User: A phenylalanine on one strand of a gammaproteobacterial VCBS repeat-containing protein offers its ring to a nanobody, with acidic residues close by. What surrounds it, and how does the nanobody meet it?

Target sequence, possibly one domain of the protein: MKTSAITLSALLFAGAANAATAEDFGATQDLLINEDVKTLHIVDINADNRKDLVWVTSTGAVKYKLKNNDGLASLESLPGTRWRLEYNHRNEVKFINFTVQGGVLETHDDKFYSISDITMSNTGTLDFCTPLSYGLDKTGCQWQYSVTEILPNVMKGVDKRLNATWVAYKLVN

Starting nanobody: EVQLVESGGGLVQAGGSLRLSCVASGIIVSTAVLAWYRQPPGNERDWVATIKKGRTHYADSVKGRFTVSRDNAKNTLYLQMNSLEPEDTATYYCWDMRRNIWGQGTLVTVSS

Here is the predicted structure of the unmutated complex.
Amino acid sequence: MKTSAITLSALLFAGAANAATAEDFGATQDLLINEDVKTLHIVDINADNRKDLVWVTSTGAVKYKLKNNDGLASLESLPGTRWRLEYNHRNEVKFINFTVQGGVLETHDDKFYSISDITMSNTGTLDFCTPLSYGLDKTGCQWQYSVTEILPNVMKGVDKRLNATWVAYKLVN
Amino acid sequence: EVQLVESGGGLVQAGGSLRLSCVASGIIVSTAVLAWYRQPPGNERDWVATIKKGRTHYADSVKGRFTVSRDNAKNTLYLQMNSLEPEDTATYYCWDMRRNIWGQGTLVTVSS
């Protein structure tokens, strides 16, 4: 049976200044890998106030996948993880290793910057920063990063110094 | 299983030298990003040096006195410490940055 993937498309509203298009969304992600999806419904089937995925197969079977609360990383889940950060409109990659003390940012020219204490805002955004000087004995918060979206294996954000957006992918061992 | 084991610590007089070893298993030292950290008594863990491939970086407090090297045949990272000062007294740790694995440390005491 062929593996099915479902792509979310933007609705286009004529005349609206904030009309969503496909360009307003990130890269296509596979949502239901190895599933036979004939129809897809988005509905809260377990009354937890989160919309779930329900689909009907080509043979008429009904399947579901519940949305859980694991879409956002917490400060407690970051230590020990390593991420590849890619800028959307620059040919530049950085790596982040989070630790209990904050972390290490590694640039493409093999320099290392200390990451200051990582903070979570009241709205769930994650902020961190580095000094401008490399060397893990340097301190400061002159280069600021704001994470605008966190998923278990992906986060998206803004480099406030470059005014540039980025996507980071969690690396496995 | 990845393990890092430090050794070579001990008591040394100010102005003396020591060489610390970090023997690795489960990783290949030549391809890893490895670091030395130290924790002075009653203080937080401080960065000492990092090596990636052939490139090394040092904290300002040890630059010119400490040297990081590798022995790929023994899968071992070294820290050569010269011109030791009492302020270098600490437990020294080896760290695999990308895997976030620490050794158990080796104590260096520098007497005045």

Advisor: That ring is the target's F112. Nearby strands carry G80, R82, N97, T99, V104, E106 and D110, while loops supply D109 and the stretch from Y134 to K138. The nanobody's V33, T50, K52, H57 and M97 gather around F112, and its framework residues W47 and D60 meet the longer loop stretch. Numbering runs sequentially along each chain, without an antibody scheme. All structures and binding changes here are computed, and none is measured.

User: What does K52Y, in the nanobody's CDR2, do?

Advisor: It ranks about level with the start, which remains the working design. K52 forms salt bridges with the target's E106 and D110 and lies against D110 and F112. Tyrosine keeps the packing but gives up the salt bridges, and the binder's H57 loses touch with F112. The new ring may make up for those losses in this setting.

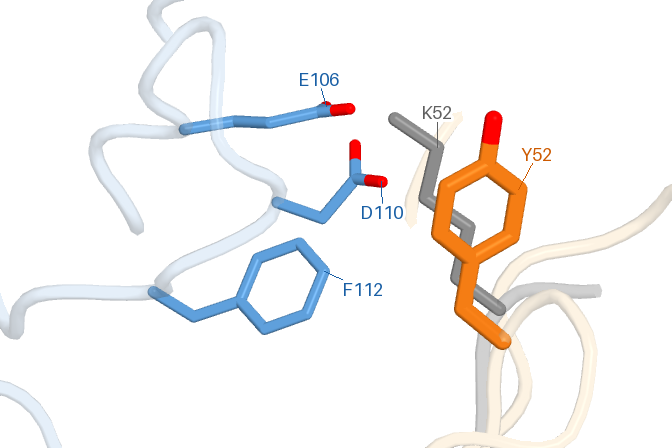
Binder change K52Y near target E106, D110 and F112, with the old side chain in gray, the new one in orange and target residues in blue. Dashes in these pictures mark polar contacts in a single prediction; only those that persist from model to model count as bonds in the text.

User: And V33S, in CDR1?

Advisor: That variant ranks far lower. V33 rests against the target's F112, and with serine there is no reliable prediction of how the nanobody sits. Serine is smaller and unbranched, so it probably leaves too little surface against the ring.

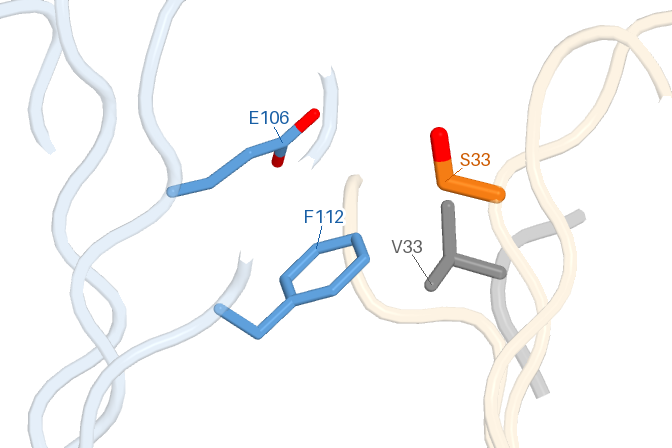
Binder change V33S, with target E106 and F112.

User: How does T50P fare?

Advisor: It ranks far lower. The binder's T50, at the base of CDR2, also touches F112, and the proline variant has no dependable pose. Proline lacks a backbone NH and restricts the chain, so it may distort the strand that presents this position.

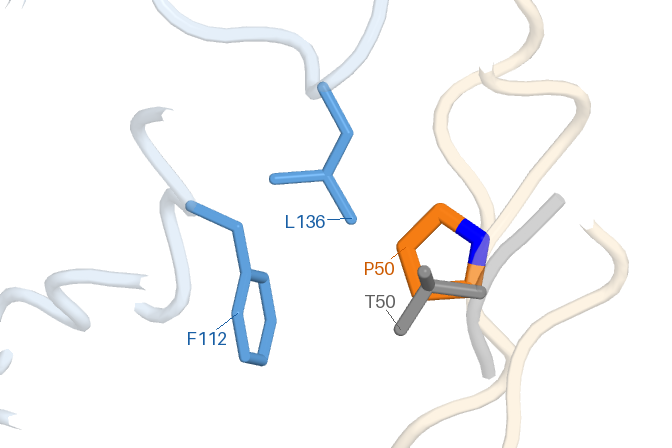
Binder change T50P, with target F112 and L136.

User: What about V33L together with K52R?

Advisor: The pair ranks far below the working design. Both original residues touch the target's F112, and both replacements are larger, though arginine keeps the positive charge. No convincing complex emerges. Crowding around the ring is plausible, but the blame cannot be assigned to either change.

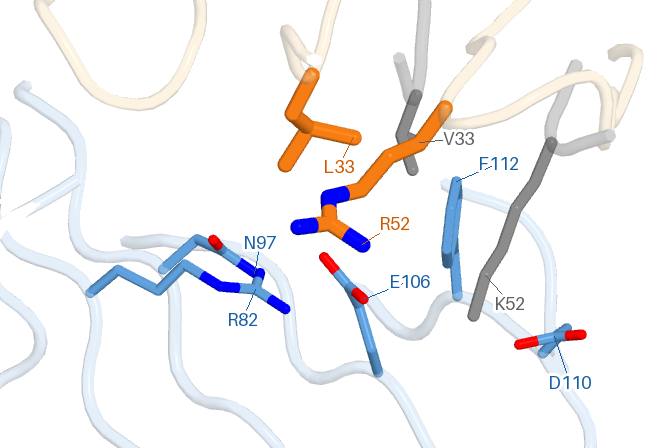
Binder changes V33L and K52R, with target R82, N97, E106, D110 and F112.

User: What happens with V33T?

Advisor: It ranks higher and becomes the working design. Threonine lies against the target's F112 as valine does, keeping the branched shape while exchanging a methyl for a hydroxyl. Set beside serine, this suggests that shape matters here and some polarity is acceptable. Elsewhere, the binder's R98 loses its salt bridge with the target's E106. The contacts alone do not explain the gain.

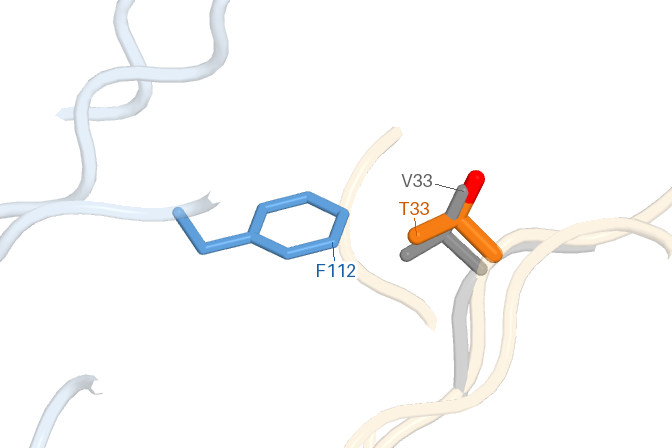
Binder change V33T, with target F112.

User: With T33 in place, what does H57N do in CDR2?

Advisor: The variant ranks lower. H57 sits against the target's F112 and Y134, whereas asparagine only grazes those residues and D110. The binder's R55 gains contact with D110, without making up the difference. A flat ring probably fits between the target's aromatic side chains better than a small amide.

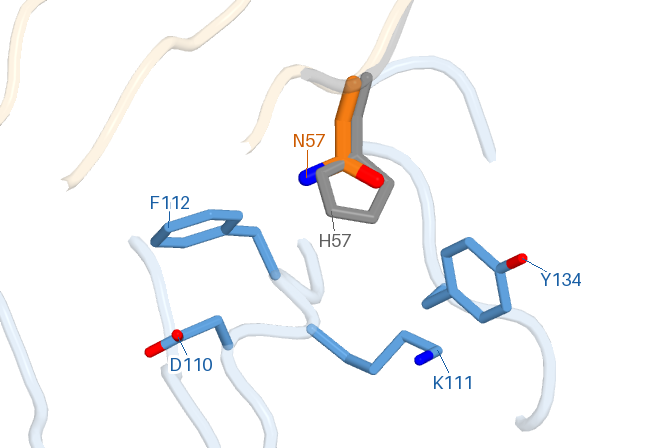
Binder change H57N, with target D110, K111, F112 and Y134.

User: And A59N, further along CDR2?

Advisor: It falls far down the ranking. A59 tucks against D137 in the target's loop, and with asparagine the nanobody cannot be placed with confidence. The likely reading is that this close approach has room for a methyl group and little more.

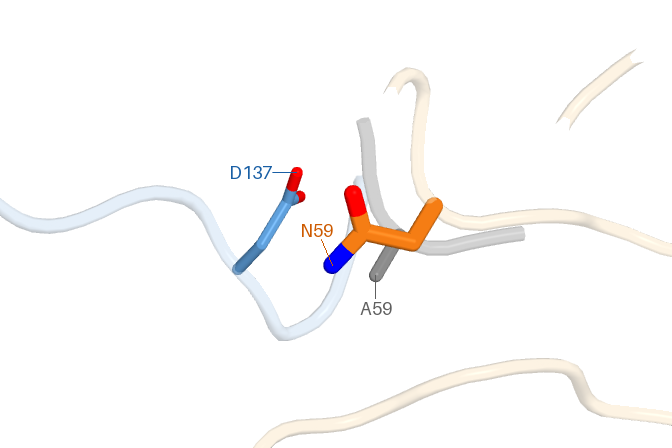
Binder change A59N, with target D137.

User: How does M97Y, in CDR3, compare?

Advisor: It ranks far lower. The binder's M97 lies across the target's N97, V104 and F112, and its backbone hydrogen bonds to N97. Tyrosine yields no trustworthy pose. Methionine can bend to follow an uneven surface, which a broad, rigid ring may be unable to do.

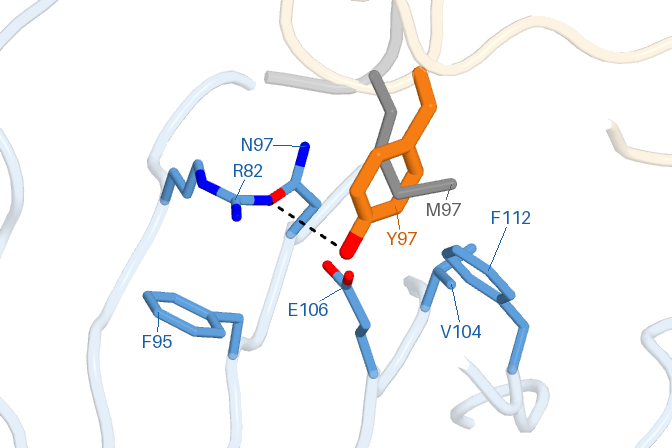
Binder change M97Y, with target R82, F95, N97, V104, E106 and F112.

User: What if K52Y is combined with R99G?

Advisor: Together they rank far lower, and the binding arrangement becomes uncertain. K52Y removes the charge that pairs with the target's E106 and D110. The binder's R99 has no consistent target contact, though glycine could loosen CDR3. This variant cannot separate the two effects.

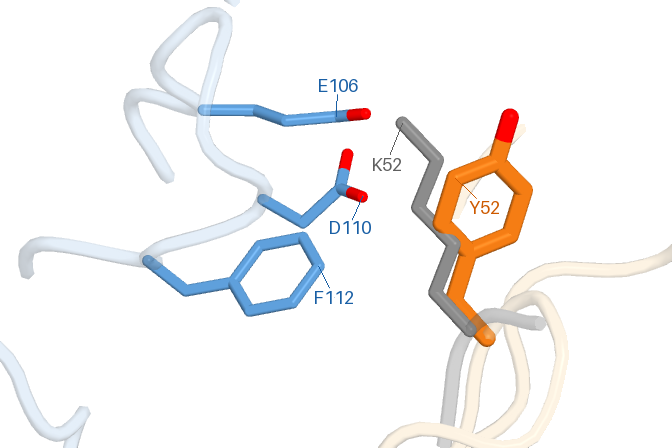
Binder change K52Y, with target E106, D110 and F112.

User: And T50I with R98F?

Advisor: This combination also ranks far lower. T50 touches the target's F112, while the binder's R98 lies against the target's R82 despite their shared positive charge. Phenylalanine would remove that repulsion and isoleucine would add bulk beside F112, but without a reliable pose neither effect can be judged.

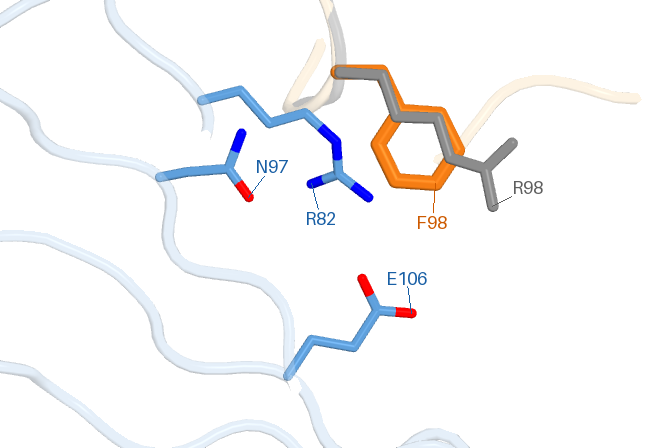
Binder change R98F, with target R82, N97 and E106.

User: What comes of K52S with R98K?

Advisor: The variant ranks far lower. Serine still touches the target's F112 but loses the salt bridges to E106 and D110, along with the packing on D110. K98 stays against the target's R82, so the like charges remain close. The binder's K53 picks up a salt bridge with D110, while its M97 loses the backbone hydrogen bond to the target's N97. Losing K52 is a plausible cause, though the changes are not isolated.

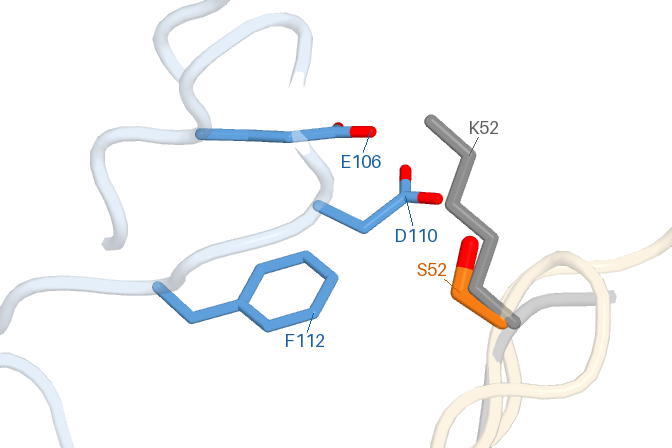
Binder change K52S, with target E106, D110 and F112.

User: What about K52Y alone, now on the design carrying T33?

Advisor: This time it ranks far lower, with no dependable pose to replace the one K52 holds against the target's E106, D110 and F112. The same change is neutral alongside V33, so its effect depends on context. One possibility is that, with the binder's R98 no longer bridging to E106, the interface relies more on K52. It also shows that R99G is not needed to account for the earlier drop.

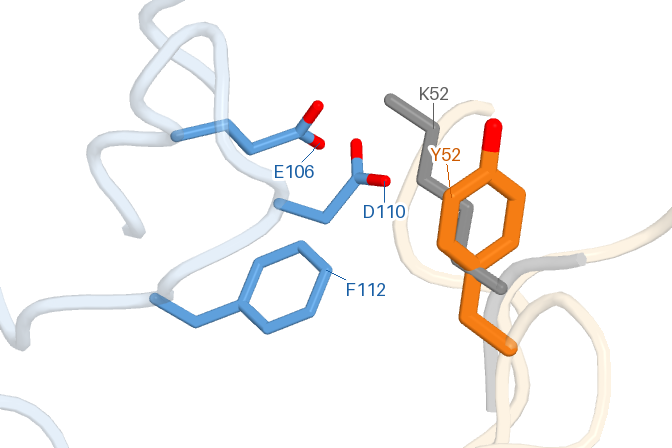
Binder change K52Y, with target E106, D110 and F112.

User: How does W95F, at the start of CDR3, turn out?

Advisor: It ranks far lower. W95 covers the target's T99 and V104, while phenylalanine makes no lasting target contact. The smaller ring apparently cannot reach this patch, so being aromatic is not enough.

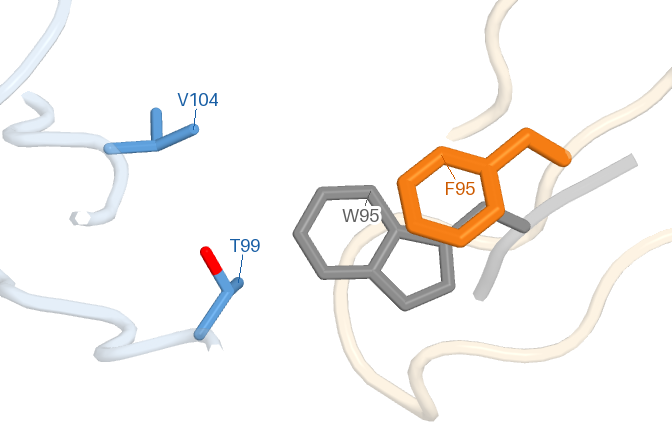
Binder change W95F, with target T99 and V104.

User: What does R98Y do?

Advisor: It ranks higher and is carried forward with T33. Arginine puts a positive charge beside the target's R82. Tyrosine keeps the packing on R82 without that repulsion, and it also lies against the target's E106 and hydrogen bonds to it. A neutral ring with a polar tip seems well suited to these oppositely charged neighbours.

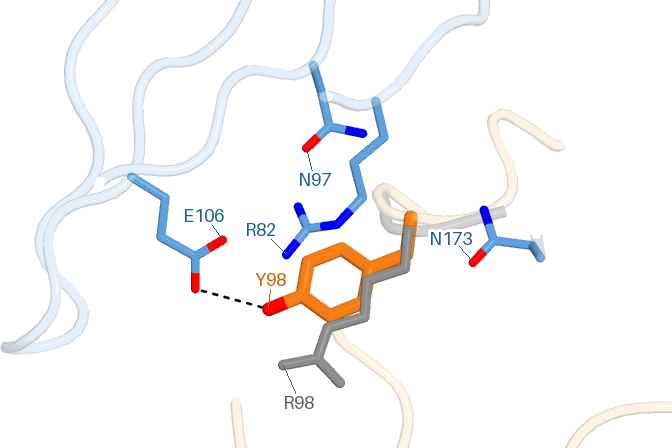
Binder change R98Y, with target R82, N97, E106 and N173.

User: And Y98F from there?

Advisor: That ranks lower, so Y98 stays. Phenylalanine still rests on the target's R82 but loses both the packing and the hydrogen bond with E106. Since the side chains differ only by a hydroxyl, that group probably contributes to predicted binding beyond simply removing arginine's charge.

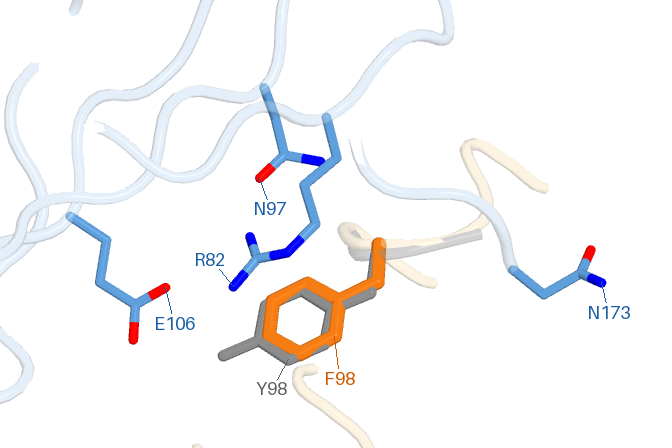
Binder change Y98F, with target R82, N97, E106 and N173.

User: What about I28D in CDR1 together with R55K in CDR2?

Advisor: The pair ranks higher, and both changes join the working design. R55 sits near the target's K111, another positive charge, whereas K55 lies against the target's D110 and forms a salt bridge with it. Neither isoleucine nor aspartate at binder position 28 holds a steady target contact. The new salt bridge is the visible explanation, but no variant separates the changes, so neither earns the credit alone.

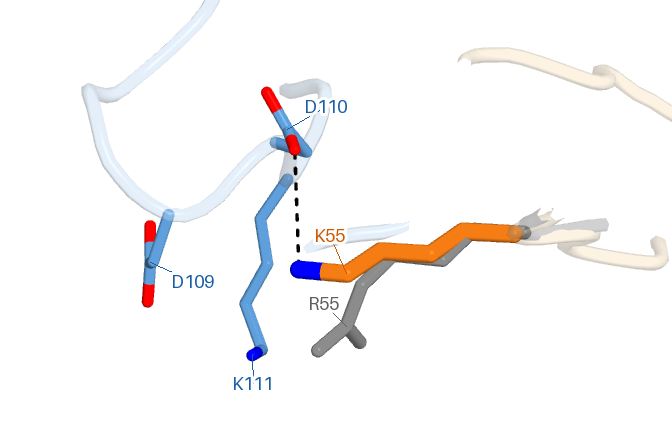
Binder change R55K, with target D109, D110 and K111.

User: How does T50I do on its own?

Advisor: It ranks far lower. Isoleucine still touches the target's F112, but the nanobody shifts and its H57 loses contact with the target's Y134. The extra bulk may push the surfaces out of register. Together with the proline result, this suggests a position with tight demands on shape.

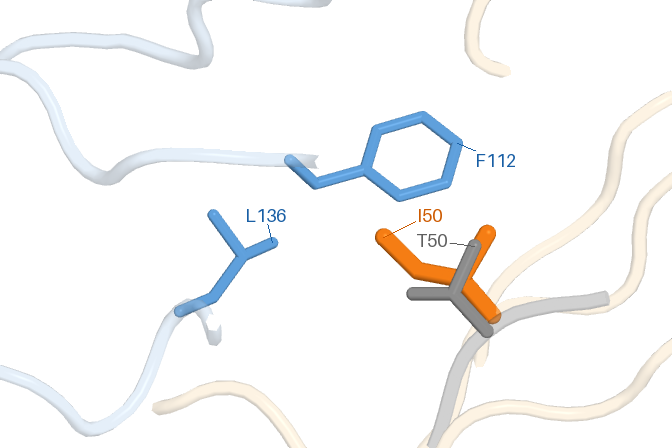
Binder change T50I, with target F112 and L136.

User: And K52F with H57N?

Advisor: They rank far lower, leaving no credible pose. The pair removes K52's salt bridges to the target's E106 and D110, and takes away the H57 ring that meets F112 and Y134. H57N alone already ranks lower on an earlier design, so both changes may contribute, in unknown shares.

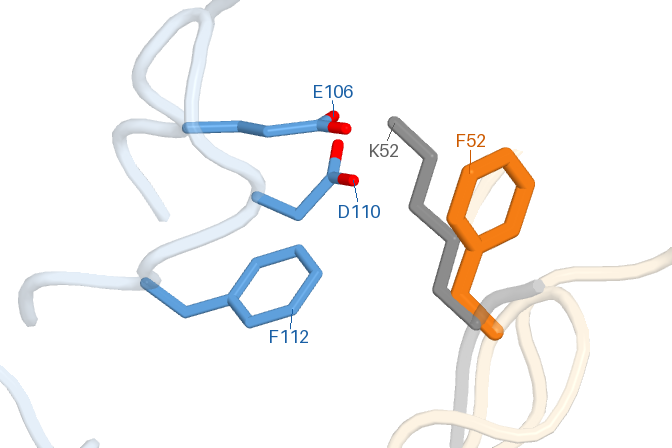
Binder change K52F, with the variant laid onto the earlier design's pose and target E106, D110 and F112 shown.

User: Which design comes out best overall?

Advisor: The one carrying I28D, V33T, R55K and R98Y. It ranks far higher than the start, and its predicted interface is moderately confident.

Final nanobody: EVQLVESGGGLVQAGGSLRLSCVASGIDVSTATLAWYRQPPGNERDWVATIKKGKTHYADSVKGRFTVSRDNAKNTLYLQMNSLEPEDTATYYCWDMYRNIWGQGTLVTVSS

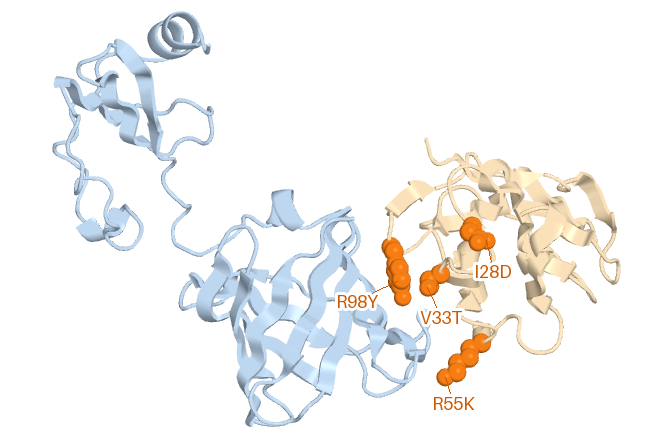
The whole final complex, with the target in pale blue, the binder in pale orange and side chains that differ from the start as orange spheres.

User: What does this target want from a binder?

Advisor: The predictions favor a close fit around the target's F112, with small branched threonines at binder positions 33 and 50, a histidine ring at 57 that also reaches Y134, and a flexible methionine at 97. They favor lysine at 52 to pair with the target's E106 and D110. Lysine at 55 adds a bridge to D110, though its benefit is only seen alongside D28.

In CDR3, they favor tryptophan at 95 to reach the target's T99 and V104, and tyrosine at 98 to lie on R82 and hydrogen bond to E106. Against the target's loop, they favor a small alanine at 59. The binder's W47 and D60 also hold that loop, and its N100 touches the target's G80, but these three are untested.

The predictions argue against serine at binder position 33, proline or extra bulk at 50, asparagine at 57 or 59, a rigid ring at 97, a smaller ring at 95, and a positive charge facing the target's R82. They also discourage giving up K52, whose replacement by tyrosine is tolerated in the starting design but costly once T33 is present.